# Fitting a minibinder to a helical face of Alba

The helical face of Alba, an archaeal DNA- and RNA-binding protein, mixes hydrophobic side chains with polar and charged ones. A binder must shield the former from water without depriving the latter of partners.

Target sequence: MTKETTENKTSKKSKTNENTIYVGNKPSMSYVLAVVTQFQSTGSDEVVIKARGRSISRAVDTAEIVRNRFIKDAEIKDIKIGTESITNEEGRSSNVSSIEIYLLIKKKSK

Starting 84-residue minibinder: QYYPAFYEAKAYDDGEYLSLLEGKDGVILQVVKKNGEVITVLKFKKIGGRFVEVYNEELEKNPEKYKRLSNLFSKPMLDYFNNQ

Backbone model:
Amino acid sequence: MTKETTENKTSKKSKTNENTIYVGNKPSMSYVLAVVTQFQSTGSDEVVIKARGRSISRAVDTAEIVRNRFIKDAEIKDIKIGTESITNEEGRSSNVSSIEIYLLIKKKSK
Amino acid sequence: QYYPAFYEAKAYDDGEYLSLLEGKDGVILQVVKKNGEVITVLKFKKIGGRFVEVYNEELEKNPEKYKRLSNLFSKPMLDYFNNQ
Repeated sequence: MTKETTENKTSKKSKTNENTIYVGNKPSMSYVLAVVTQFQSTGSDEVVIKARGRSISRAVDTAEIVRNRFIKDAEIKDIKIGTESITNEEGRSSNVSSIEIYLLIKKKSK
Repeated sequence: QYYPAFYEAKAYDDGEYLSLLEGKDGVILQVVKKNGEVITVLKFKKIGGRFVEVYNEELEKNPEKYKRLSNLFSKPMLDYFNNQ
């Protein structure tokens, strides 16, 4: 009869790093807590975990700990890898590997 | 190379954040409020080679939301630290 893809999807604020967790040198649990808290505090159904260089392994650890131990309904929606070029002010550039991991939890459907 | 902690432990409420203290003999999870007040949410101690959750009287004296936060993290964090 009807379908109600209403406007409860307020997607206008999701184009920035508001739901992005940047993984660095801290222990994985710190980032796990950040990811879990982001899901809880915003009610968002998606969190992006980003890392570069040596932190990539920790980003994968973070995503796996979240979905296997904390939010078992979470799914890895997409993984993007790439190379970022960083140029210093003297014109020297270096390349660093990067990863983006998209974690999704399924929202209750009607 | 120093990383500010506030980038990694955003609170679920605006202006509050989580702070995690890890040691070989204990783990403490705290909420830090805007005014700098600290509320302990979880405490683990290592007893007999294993982490166990220890009594945390602060939860009984504070709003229910902190108990819900404790319940959210208690078991999965305890399992994580005991299977490192």

All structures and outcomes here are computed, and none has been checked by experiment. Each candidate is made from, and compared with, the working design, meaning the best so far. Mutations always refer to the binder.

## E8Q/K34P/N62V

Binder Glu8, in strand 1, grazes Alba's Lys26, while loop residues Lys34 and Asn62 make no lasting contact. The candidate ranks about the same and is set aside. None of the new residues engages the target steadily, which may explain the indifference.

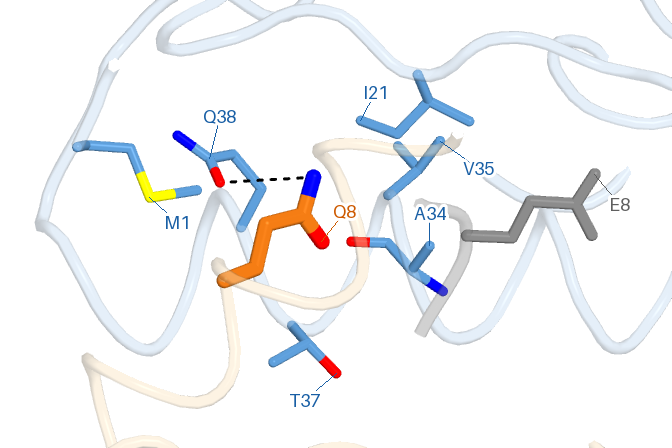
E8Q, with the old binder laid onto the new pose, shows the old side chain in gray, the new in orange and target Met1, Ile21, Ala34, Val35, Thr37 and Gln38 in blue. In every panel, a dashed line is a polar contact in that particular model; a bond that most other predictions lack is treated as absent in the text.

## P76G

Pro76, in binder helix 2, rests on Alba's Phe70. With glycine here, the candidate is predicted to bind better and becomes the working design. Gly76 only brushes target Arg69 and Phe70, so added contact is not the explanation. Removing proline may relieve strain in the helix.

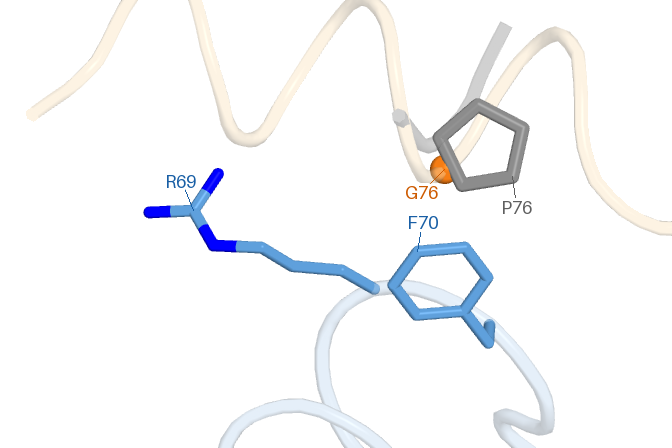
P76G beside target Arg69 and Phe70.

## A5K/A11L/L72V

Binder Ala5 lies against Alba's Pro27, loop residue Ala11 skims its Thr37 and Ser41, and Leu72 in helix 2 meets its Val36 and Gln40. The combination ranks better and is carried forward.

Lys5 has no steady partner, Leu11 settles on target Thr37, and Val72 retains target Gln40. Binder Tyr7 shifts from Alba's Leu33 to Pro27, binder Ala9 takes up Leu33, and backbone hydrogen bonds from binder Phe6 and Asp79 to target Lys26 and Arg69 disappear. The interface seems to reseat, and no single mutation can be credited.

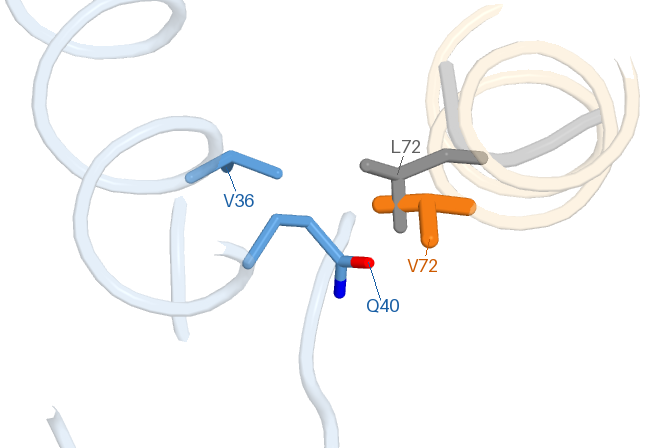
L72V beside target Val36 and Gln40.

## A9I/L18F/L29A

On the binder's strands, Ala9 nestles against Alba's Leu33 and Ala34, while Leu18 and Leu29 lightly touch its Thr37 and Leu33, respectively. This candidate ranks far worse. No reliable binding arrangement emerges; crowding by the larger residues or a cavity at position 29 could be responsible.

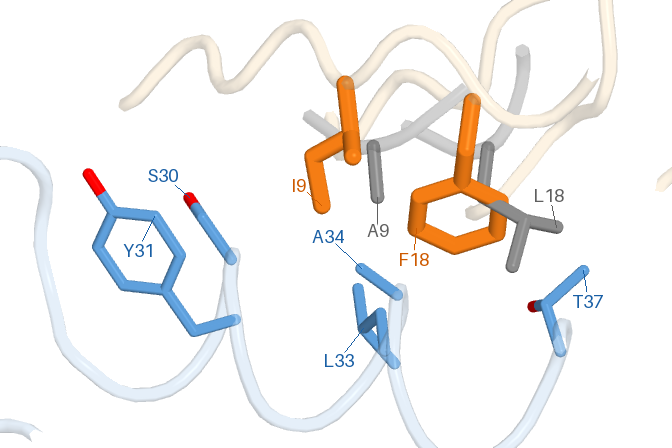
A9I/L18F with target Ser30, Tyr31, Leu33, Ala34 and Thr37.

## F73I

From helix 2, binder Phe73 spans Alba's Leu33, Val36 and Phe70. Isoleucine is expected to hurt greatly. It keeps only Val36, although binder Lys10 gains a backbone hydrogen bond to target Thr37 and binder Met77 reaches target Leu33. The shorter, branched side chain probably cannot fill the ring's place.

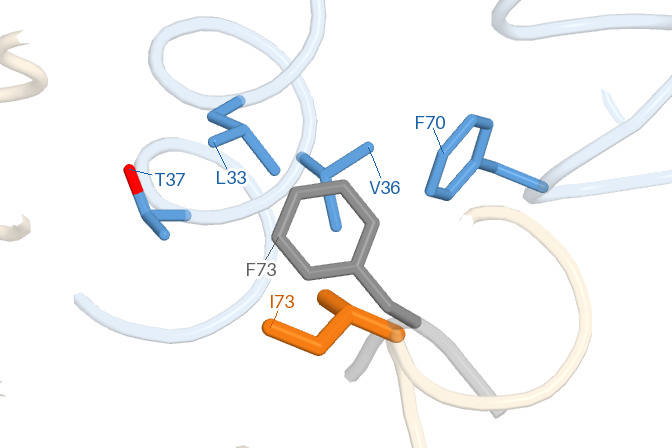
F73I among target Leu33, Val36, Thr37 and Phe70.

## V72E

Binder Val72 leans on Alba's Gln40. The glutamate candidate is predicted to bind far worse. That contact persists, and binder Met77 gains target Met29, so the contacts alone do not explain the decline. Partly burying a charge is a plausible cost.

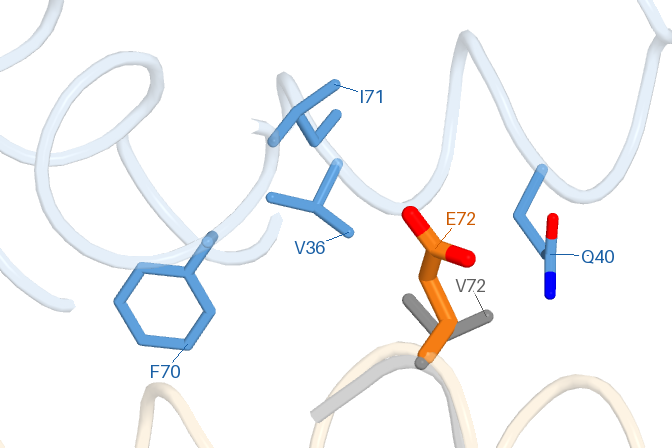
V72E with target Val36, Gln40, Phe70 and Ile71.

## E8Q/F44L

Binder Glu8 now skims Alba's Ser30, and Phe44, in strand 4, has no stable target contact. The pair ranks better and joins the working design. Gln8 grazes target Ser30 and Leu33, while Leu44 remains unengaged, leaving the cause unclear. The earlier E8Q candidate had different companions and a different background, so it isolates neither mutation.

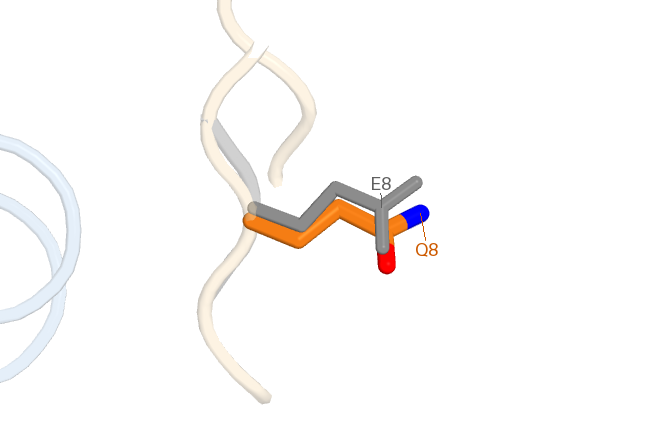
E8Q, with no target residue near enough to draw.

## Y12K/G23M/N56V

Of these binder loop residues, only Tyr12 steadily touches Alba, at Ser41. The candidate ranks far worse, and its placement on the target becomes uncertain. Glycine and asparagine often support tight turns, so replacing them may disturb the fold, though this candidate cannot separate the three effects.

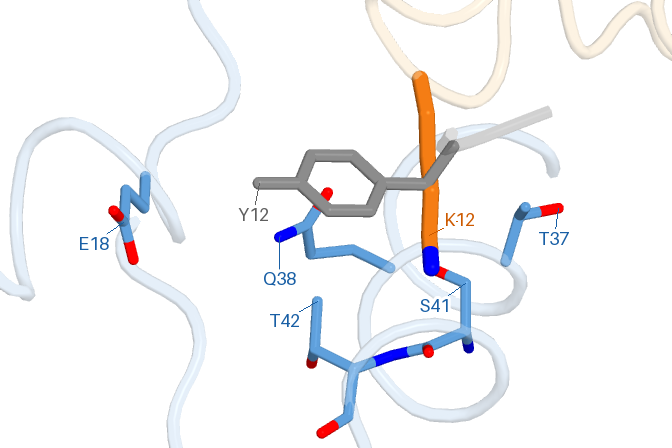
Y12K, laid onto the earlier design's pose, with target Glu18, Thr37, Gln38, Ser41 and Thr42.

## Q8V/L11F/Y80H

Binder Gln8 brushes Alba's Ser30 and Leu33, Leu11 sits on its Thr37, and Tyr80 in helix 2 covers its Met29, Ile65 and Phe70. Together the mutations are expected to hurt severely. Val8 only grazes Ser30, Phe11 disengages, His80 loses Ile65, and binder Leu20 leaves Met29. Reduced hydrophobic coverage is a likely contributor.

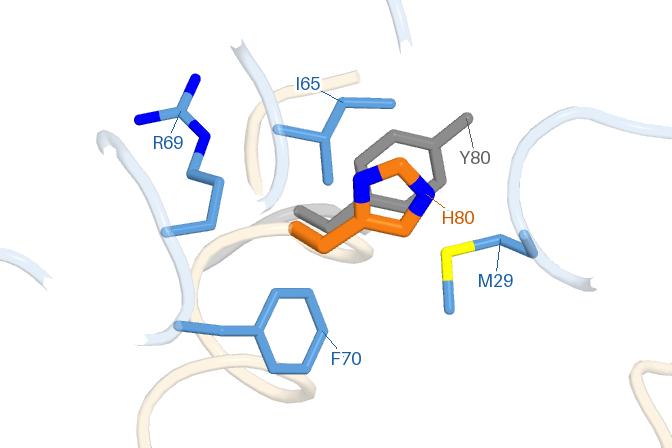
Y80H with target Met29, Ile65, Arg69 and Phe70.

## K10H

Lys10, in binder strand 1, makes glancing contact with Alba's Thr37. Histidine leaves the ranking essentially unchanged and is not kept. Its contact is equally marginal, suggesting that neither side chain contributes much.

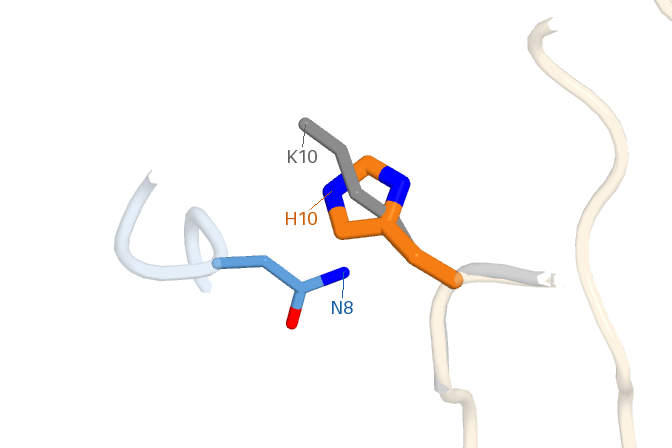
K10H, with the old binder laid onto the new pose, near target Asn8.

## F73M/N83W

Binder Phe73 contacts Alba's Leu33, Val36 and Phe70, and loop residue Asn83 just reaches its Arg69. The candidate is predicted to bind far worse. Yet Met73 keeps the same partners, Trp83 lies against Arg69, and binder Leu20 gains Leu33. The contacts offer no explanation; flexible methionine may fit less snugly, or tryptophan may be disruptive.

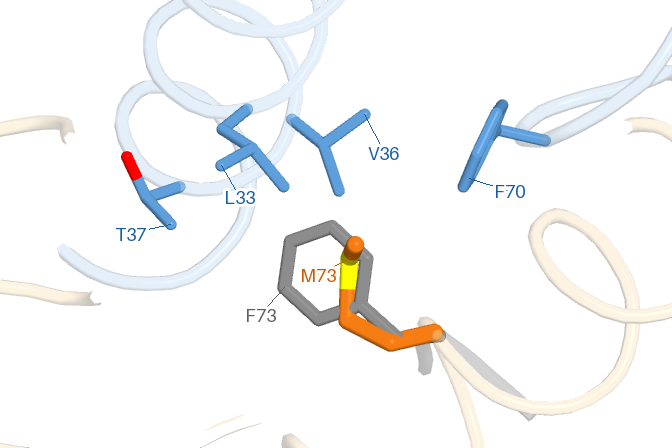
F73M among target Leu33, Val36, Thr37 and Phe70.

## L20K/N83L

Leu20, in binder strand 2, presses on Alba's Met29, while Asn83 skims its Arg69. The pair ranks far worse, yielding no dependable model of the complex. Lysine's charge probably suits this hydrophobic spot poorly, although position 83 may also matter.

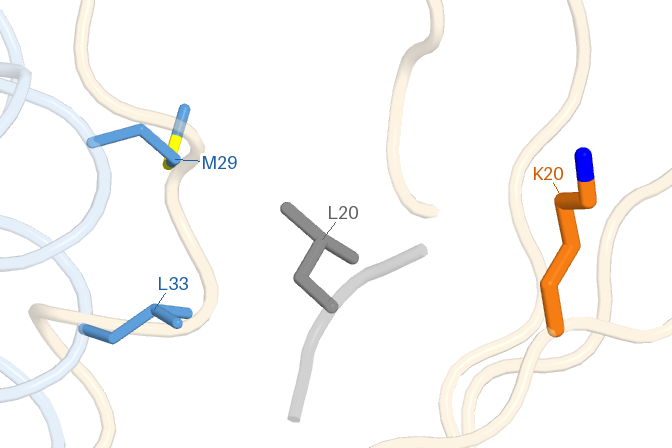
L20K, laid onto the earlier design's pose, with target Met29 and Leu33.

## L29Q

Binder Leu29, in strand 3, scarcely reaches Alba's Leu33. Glutamine is expected to hurt badly, and the binder can no longer be placed with confidence. As with the candidate containing L29A, the loss of leucine may weaken the binder's own hydrophobic core.

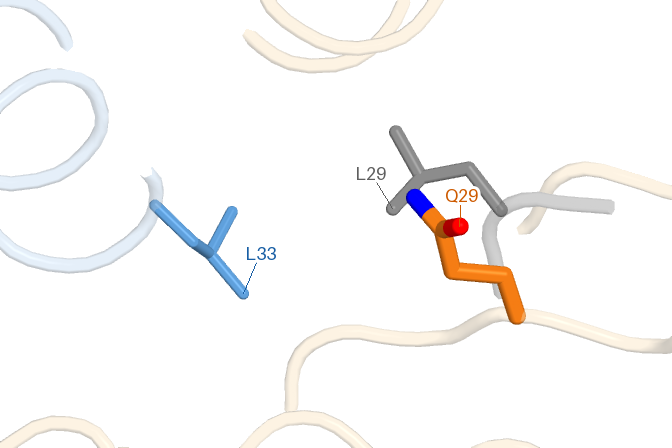
L29Q near target Leu33.

## Y7I/L11F/Y12A

Tyr7, in binder strand 1, covers Alba's Pro27, Met29 and Ser30; Leu11 and Tyr12 meet its Thr37 and Ser41. This candidate ranks worse.

Ile7 trades Pro27 for target Leu33, Phe11 keeps Thr37 and adds a backbone hydrogen bond to Ser41, and Ala12 disengages. Binder Leu29 settles against Leu33, but binder Asp79 loses its salt bridge to target Lys72. The losses apparently outweigh the gains.

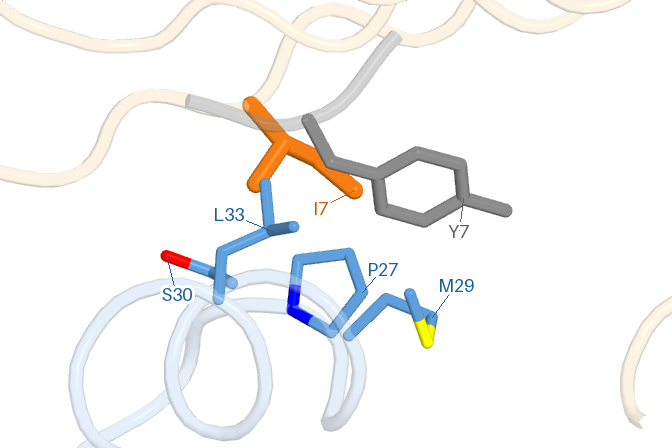
Y7I with target Pro27, Met29, Ser30 and Leu33.

## Y7R/V72E/F73Y

Binder Tyr7 lies over Alba's Pro27, Met29 and Ser30, Val72 against its Gln40, and Phe73 among its Leu33, Val36 and Phe70. The candidate is predicted to bind far worse, with no convincing bound arrangement. Added polarity is a likely cause, but V72E is already damaging alone, so the other mutations cannot be judged separately.

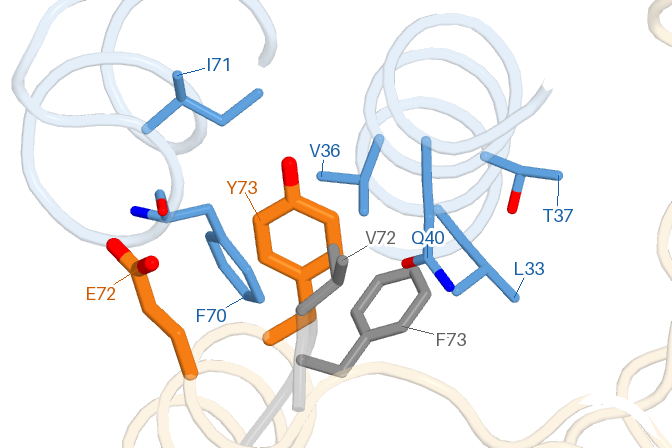
V72E/F73Y with target Leu33, Val36, Thr37, Gln40, Phe70 and Ile71.

## Y12K

Binder Tyr12, resting on Alba's Ser41, is now mutated alone. The candidate ranks about level, and the working design stands. Lys12 contacts target Ser41 and Thr42 and hydrogen-bonds to Gln38, so this polar edge seems to accept either residue. That points to G23M, N56V or a combined effect in the earlier triple mutation.

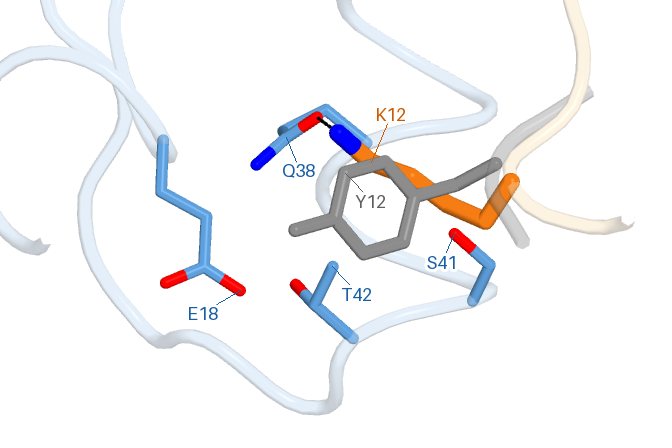
Y12K with target Glu18, Gln38, Ser41 and Thr42.

## The final design: A5K/E8Q/A11L/F44L/L72V/P76G

The best design overall ranks far better than the start and has a confidently predicted interface.

Final sequence: QYYPKFYQAKLYDDGEYLSLLEGKDGVILQVVKKNGEVITVLKLKKIGGRFVEVYNEELEKNPEKYKRLSNVFSKGMLDYFNNQ

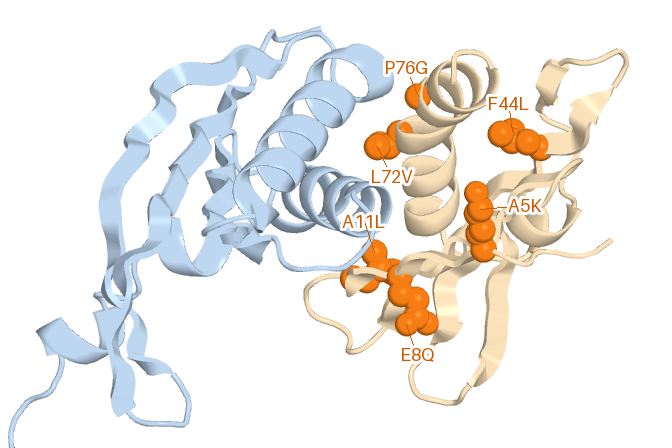
The final complex, with Alba in pale blue, the binder in pale orange and side chains that differ from the start as orange spheres.

The predictions favor hydrophobic coverage of Alba's Met29, Leu33, Val36, Ile65 and Phe70. The clearest preference is for phenylalanine at binder position 73, supported by aromatic Tyr80 and nonpolar Leu20 and Met77. Along the binder's first strand and adjoining loop, aromatic Tyr7, small Ala9 and aliphatic Leu11 extend the interface from target Pro27 to Thr37. Support for these other positions comes only from modelled contacts and combined mutations.

Toward the rim, the favored binder sets uncharged Val72 against Alba's Gln40 and acidic Asp79 in salt bridges with its Arg69 and Lys72. Binder position 10 tolerates lysine or histidine, and position 12 tyrosine or lysine. The predictions disfavor proline at 76, glutamate at 72 and isoleucine at 73, and they favor keeping binder Leu29, which appears to matter despite hardly touching Alba.